Tuning a nanobody against an Alcanivorax glutaredoxin domain-containing protein

The target, a glutaredoxin domain-containing protein from Alcanivorax, or possibly one domain of it: MKRLVTKWKRWFQGSDSPALGRSPAQQRTLDQAGENLTLFFFPSCPFCRKVLREIEHMQLTIECRNIRQDVGARDALKAGGGRTTVPCLLISEGEQVQWLYESSDIVRFLRAWSASVLSG

The starting binder, a nanobody of 119 residues: QVQLQESGGGLVQSGGSLRLSCAASRNSFSVMDFGWYRQAPGNQRELVASISILFRTNYVDSVKGRFTISRDIAENTVYLQMNSLNPEDTAVYYCKGRDPTLSPPVDYWGKGTQVTVSS

Structure prediction before any mutation:
Amino acid sequence: MKRLVTKWKRWFQGSDSPALGRSPAQQRTLDQAGENLTLFFFPSCPFCRKVLREIEHMQLTIECRNIRQDVGARDALKAGGGRTTVPCLLISEGEQVQWLYESSDIVRFLRAWSASVLSG
Amino acid sequence: QVQLQESGGGLVQSGGSLRLSCAASRNSFSVMDFGWYRQAPGNQRELVASISILFRTNYVDSVKGRFTISRDIAENTVYLQMNSLNPEDTAVYYCKGRDPTLSPPVDYWGKGTQVTVSS
Repeated sequence: MKRLVTKWKRWFQGSDSPALGRSPAQQRTLDQAGENLTLFFFPSCPFCRKVLREIEHMQLTIECRNIRQDVGARDALKAGGGRTTVPCLLISEGEQVQWLYESSDIVRFLRAWSASVLSG
Repeated sequence: QVQLQESGGGLVQSGGSLRLSCAASRNSFSVMDFGWYRQAPGNQRELVASISILFRTNYVDSVKGRFTISRDIAENTVYLQMNSLNPEDTAVYYCKGRDPTLSPPVDYWGKGTQVTVSS
């Protein structure tokens, strides 16, 4: 699933990368920071698609786990987040683990998070 | 607007522990940076600890190793775990949130919670 988002970013965003105002070094920094994020989803979920469109638009590289194809993902989501609802963003920073539900909250987080990564 | 409410303050003996909580309205929590400040009588309000949206933490030297700031995005809450308290930690503790997504960025303050450490 990461491959699909990355592929769409480059292919879909042909000349749009200059419109985001990112250097290649900034994009590498963002991609590396994105390794701390995991999206739990399933493809037919409209709220998940909202988050996936934002990930693509912002050219983020984030691991995505399909809870309908990956029983391990569904079990991890329930055990860690407490619910099997999607979308859910897992945020893993060192020993700190956070489970963020609600597509609108996830989108707002990703926007602020990416801006913070690039400014810092 | 964002509302911040601190809790968990109180009276504790020297050497004791307290955990402060700062609950925020959920509409802005996930995008904000947070800090704990304190103000003792006759002093200016001073930063104690901060945590960014990236979970980067900073502490003033006087609390390093004793205090730990953390955040729980799902609960819209910032915490300050205070261990090995001494009377010099006595102050009103304030939660501050900063929303950098606004132009200009906006700061929000809680009403404060009293921490009193007896000798």

The site combines a target helix, carrying R108, F109, A112, W113 and S116, with strands carrying I91, E93, Q96, Q98 and L100. The nanobody's binding loops, CDR1, CDR2 and CDR3, all meet the helix, while CDR2 and framework residues R71 and I73 reach the strands. Residues are numbered sequentially along each chain, without an antibody numbering scheme.

Every structure here is a prediction, and every verdict on binding is computed from those structures rather than measured. Each round makes one mutation in the best design so far and compares the two.

1. What does L54F do in CDR2, where the binder's leucine rests against target W113, S116 and V117? It is expected to hurt. The mutant cannot be placed on the target with confidence, so its contacts are unknown. Phenylalanine is hydrophobic like leucine, but its broad, rigid ring may be the wrong shape for this spot. The starting design stays.

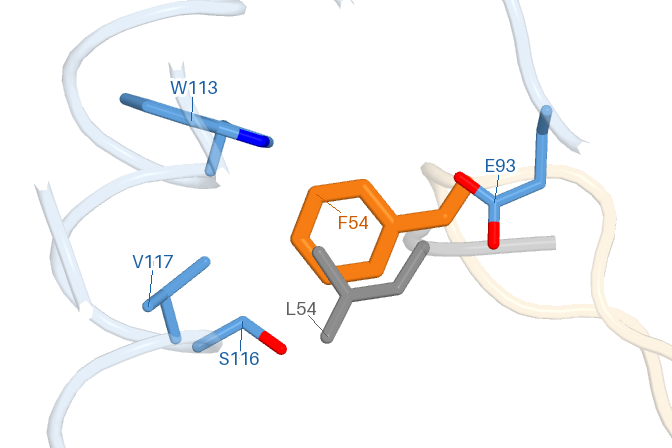
L54F beside target E93, W113, S116 and V117, with the old side chain in gray, the new one in orange and the target's residues in blue. Each close-up shows one of several predicted models, with close polar atoms joined by dashes; only those that persist from model to model count as bonds in the text.

2. How about I51V, which shortens a CDR2 side chain that only grazes target Q96? Little change is expected. The valine keeps no consistent contact with the target, and the isoleucine probably had little to contribute there. The mutation is not kept.

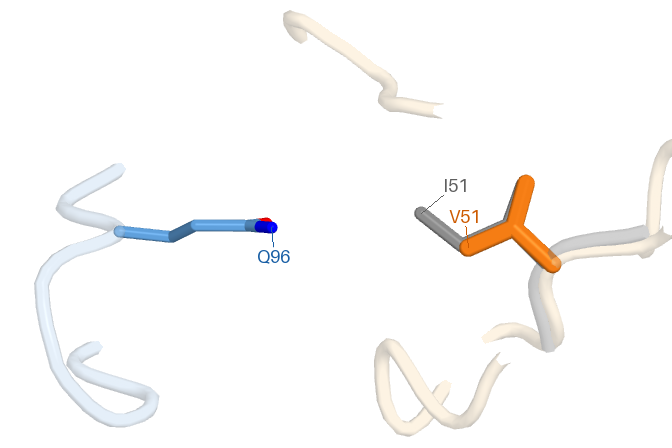
I51V near target Q96.

3. The binder's F55, also in CDR2, lies against I91, E93, Q96 and Q98 on the target's strands. What follows from F55T? This is expected to hurt badly, and no reliable complex emerges. A phenyl ring can cover both isoleucine and the carbon stretches of glutamate and glutamine, a surface that small, polar threonine probably cannot span. F55 stays.

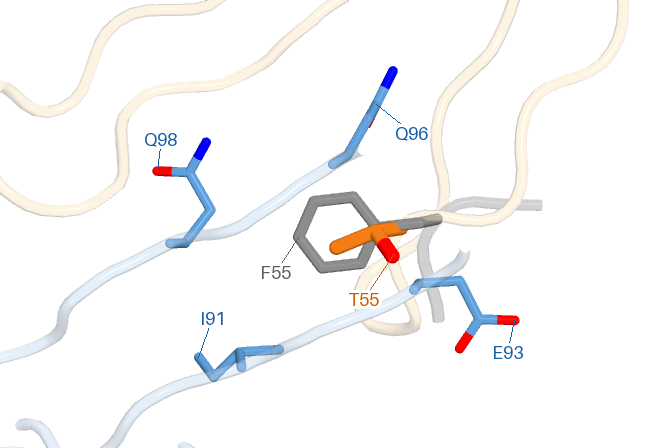
F55T with target I91, E93, Q96 and Q98.

4. What happens with I53F, at a CDR2 residue nestled against F109, A112 and W113 of the target helix? The swap is expected to hurt, and it leaves the binder's position uncertain. Aromatic neighbors can welcome another ring, but only if there is room, and compact isoleucine may already fill the space. I53 is retained.

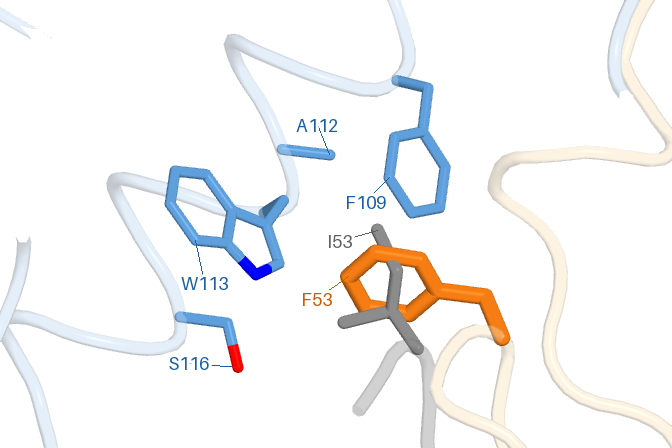
I53F with target F109, A112, W113 and S116.

5. What if F55R puts a long, positive side chain where the binder's ring meets target I91, E93, Q96 and Q98? It is expected to hurt a great deal, with no trustworthy arrangement of the two proteins. Arginine could in principle pair with E93, but that possibility seems a poor substitute for a flat, nonpolar face. The mutation is dropped.

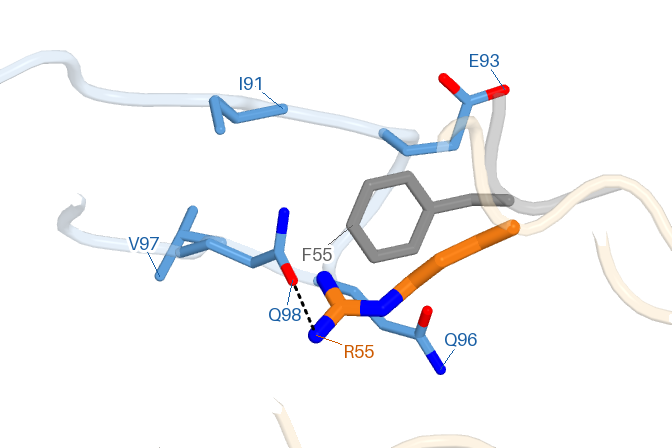
F55R with target I91, E93, Q96, V97 and Q98.

6. How does F55N fare, offering a neutral amide to the same target patch of I91, E93, Q96 and Q98? It too is expected to hurt severely, and the docking is unresolved. Amides can hydrogen bond with glutamines, yet asparagine is short and likely leaves uncovered much of what the ring shielded. The phenylalanine remains.

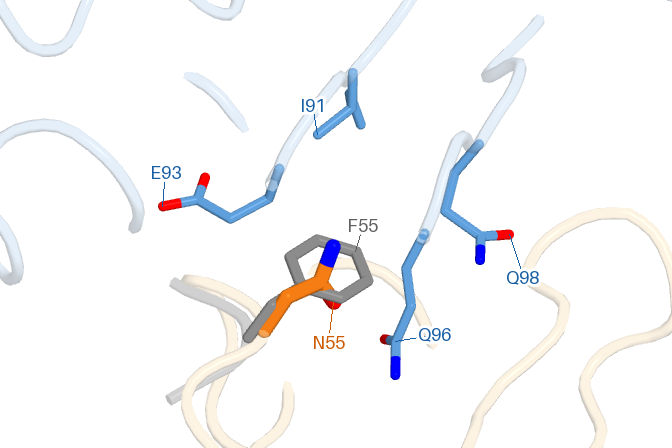
F55N with target I91, E93, Q96 and Q98.

7. And F55V, which keeps the binder hydrophobic opposite target I91, E93, Q96 and Q98? The prediction is that it hurts heavily, again without a dependable structure. Being nonpolar is apparently not enough, and reach and shape probably matter as well. Valine is set aside.

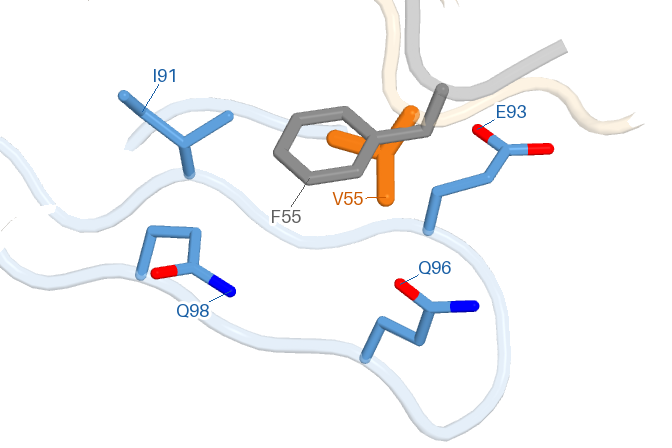
F55V with target I91, E93, Q96 and Q98.

8. What comes of F55D, replacing the ring on target I91, E93, Q96 and Q98 with a short acid? Aspartate is expected to hurt greatly, and the binder finds no convincing placement. Repulsion from E93 is possible, but neutral replacements fare poorly too, so loss of the ring is the simpler explanation. The starting design is still the best design so far.

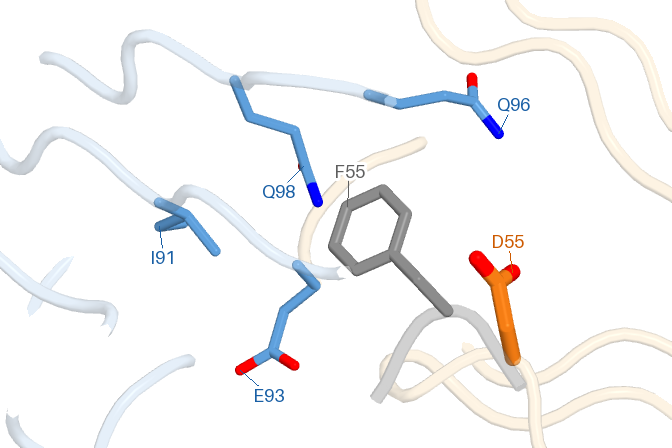
F55D with target I91, E93, Q96 and Q98.

9. In CDR1, the binder's F29 has no lasting contact with the target. What does F29N bring? It is expected to help. The asparagine brushes target R108, and binder I73 gains contact with target I91, while binder N27 loses its backbone hydrogen bond to R108. Since the changes extend beyond the mutated residue, the benefit may come from the loop and its neighbors settling differently. F29N is carried forward.

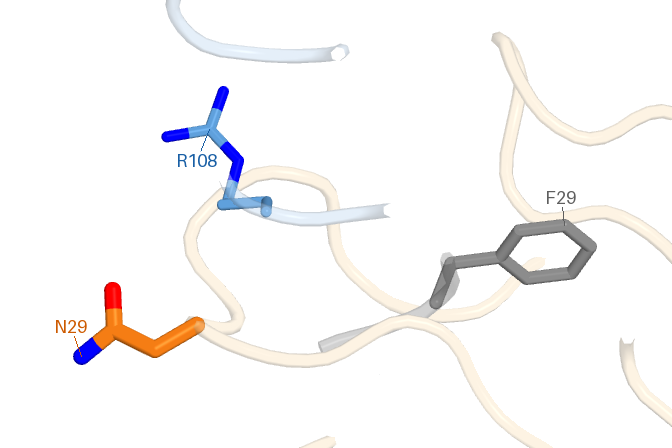
F29N near target R108, with the old binder laid onto the new pose.

10. What is the effect of T101D in CDR3, where the binder's threonine sits against target A112? It is expected to hurt substantially. The aspartate still touches A112, so the contacts alone do not explain the drop. One possibility is that a charge pressed against alanine's methyl group gives up surrounding water and gets nothing in return. T101 stays.

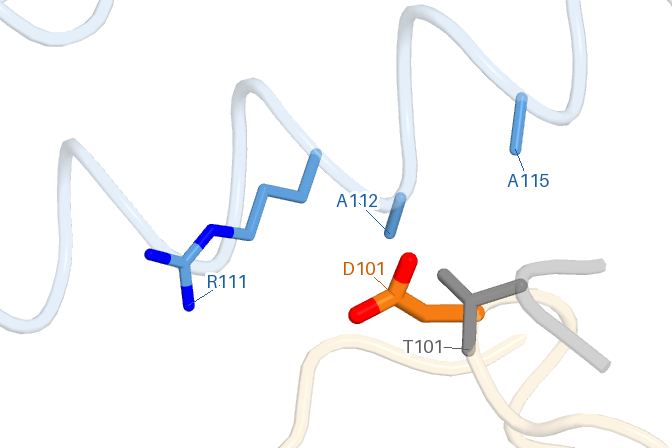
T101D with target R111, A112 and A115.

11. With N29 in place, the binder's L54 leans on target W113 and V117. How does L54F do in this setting? Here it is expected to hurt sharply, and once more the complex is too uncertain to read. A setback in both backgrounds suggests that the ring itself suits this position poorly. Leucine is kept.

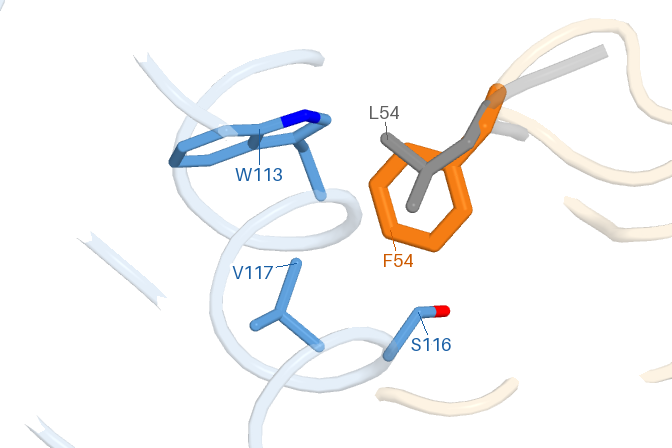
L54F in the design carrying N29, with target W113, S116 and V117.

12. The binder's N29 lightly touches target R108. What does N29D do there? It is expected to hurt a lot, and no credible binding arrangement results. An acid near an arginine looks attractive on paper, and the contacts cannot say what goes amiss. The nearly identical shapes of asparagine and aspartate suggest that the charge or the altered hydrogen bonding is responsible. N29 remains.

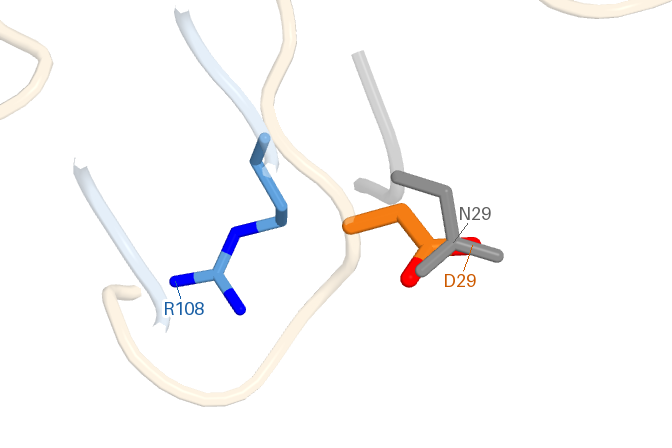
N29D near target R108.

13. What about M32F, at a CDR1 position that makes no regular contact with the target? This mutation is expected to help. The phenylalanine does not engage the target either, so the contacts offer no explanation. It may steady the loop by packing within the nanobody, though that is a guess. M32F joins F29N in the best design so far.

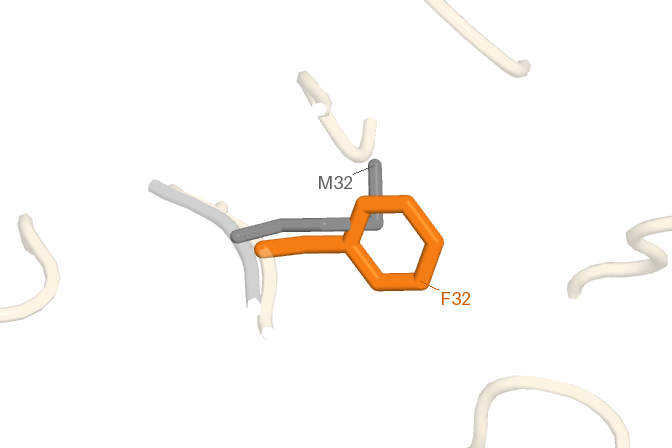
M32F, with no target residue close enough to be drawn.

14. Next door, the binder's D33 only just reaches target S116. What changes with D33E? It is expected to help greatly. Glutamate carries the same charge one carbon farther out and forms a hydrogen bond to S116. CDR2 contacts shift as well: binder I53 trades target F109 for S116, and binder L54 leaves target V117 and gains N36 and E93. In the framework, I73 stops packing against target Q98. The extra reach probably supplies an anchor on the helix, and the reseating may add to the benefit. D33E is carried forward.

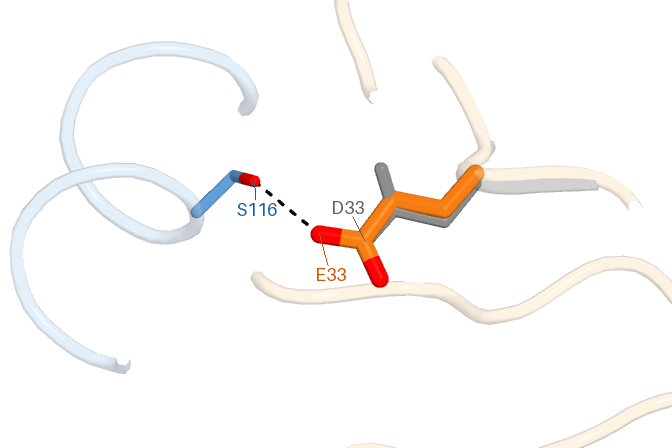
D33E with target S116.

15. How does V31Y play out, enlarging a CDR1 residue that rests on target R108 and F109? It is expected to make no real difference. Tyrosine touches the same residues, while binder S28 loses a backbone hydrogen bond to R108. There seems to be room for a ring here, but no net benefit from one. V31 stays.

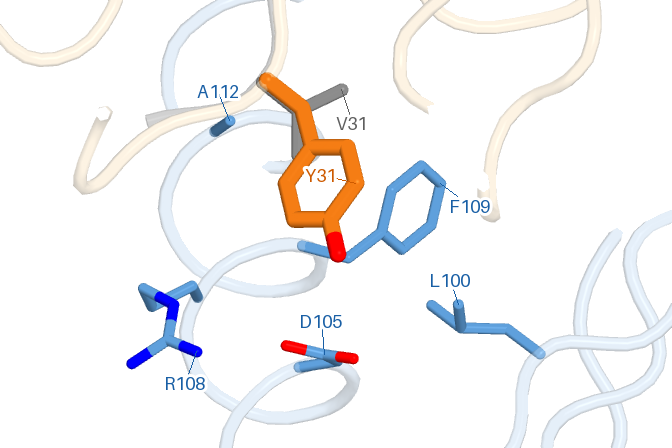
V31Y with target L100, D105, R108, F109 and A112.

16. The binder's F55 now covers target I91, E93, Q96 and Q98 and also makes a backbone hydrogen bond to E93. What happens when F55Y adds a hydroxyl to its ring? That is expected to hurt markedly. Of those contacts, tyrosine keeps only Q98. Binder I53 moves from target S116 to F109 and binder I73 picks up target L100, while binder V31 loses target F109 and binder S28 loses its backbone hydrogen bond to R108. The hydroxyl probably cannot be accommodated without displacing the ring. Together with the earlier replacements, this points to a need for phenylalanine's particular size and nonpolar shape, and F55 is retained.

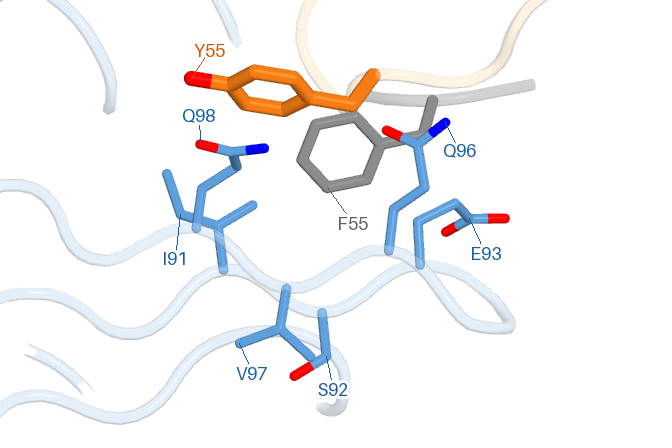
F55Y with target I91, S92, E93, Q96, V97 and Q98.

17. The binder's L54 now sits among target N36, E93, F109 and W113. What does L54Y do? It is expected to hurt badly. Tyrosine keeps E93 and W113 but loses N36 and F109. Binder I53 gains target F109 and binder F55 gains target S92 and V97, yet F55 and binder R56 both lose their backbone hydrogen bonds to E93. As with phenylalanine, the ring likely fits less well than leucine, and here it seems to push CDR2 out of register with the strand. L54 stays.

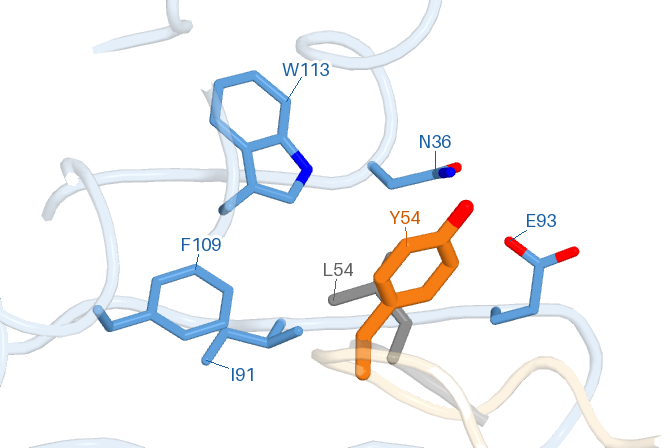
L54Y with target N36, I91, E93, F109 and W113.

The best design overall carries F29N, M32F and D33E, all in CDR1. It is predicted to bind far better than the start, and its interface is modelled with confidence.

Its sequence: QVQLQESGGGLVQSGGSLRLSCAASRNSNSVFEFGWYRQAPGNQRELVASISILFRTNYVDSVKGRFTISRDIAENTVYLQMNSLNPEDTAVYYCKGRDPTLSPPVDYWGKGTQVTVSS

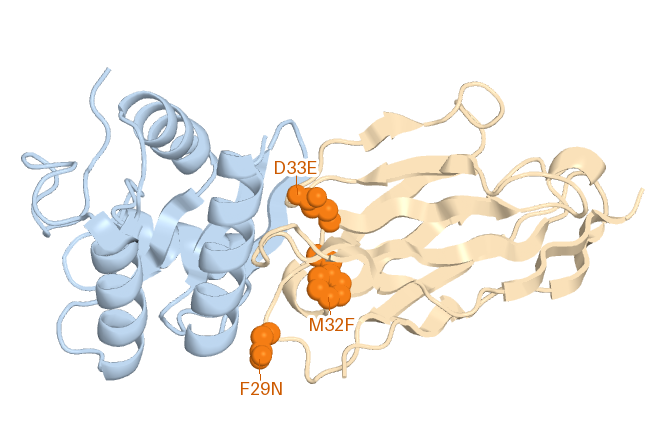
The final complex, with the target in pale blue, the binder in pale orange and the side chains that differ from the start as orange spheres.

For this target, the predictions favor a closely fitted hydrophobic CDR2 that bridges helix and strands. Binder position 55 calls for phenylalanine over target I91, E93, Q96 and Q98, since smaller, polar and charged residues, and even tyrosine, all do far worse. Positions 53 and 54 favor branched aliphatic side chains over the aromatic rings tried: isoleucine against target A112, W113 and S116, and leucine against N36, E93, F109 and W113.

Polar contacts surround this core. Glutamate is favored at binder position 33, where it reaches target S116. The final model also has backbone hydrogen bonds from binder F55 and R56 to target E93, from R71 and I73 to Q98, and from S28 to R108, plus a salt bridge between R56 and E93, though no round tests these in isolation.

Along the helix, binder V31 meets target R108 and F109, P100 lies on A112, A115 and S116, and T101 rests on A112. The predictions tolerate tyrosine at 31, as they do valine at 51, without a gain. They favor asparagine at 29 and phenylalanine at 32 despite little or no direct contact, and they argue against aspartate at 29 or 101, even on a helix that bears arginines.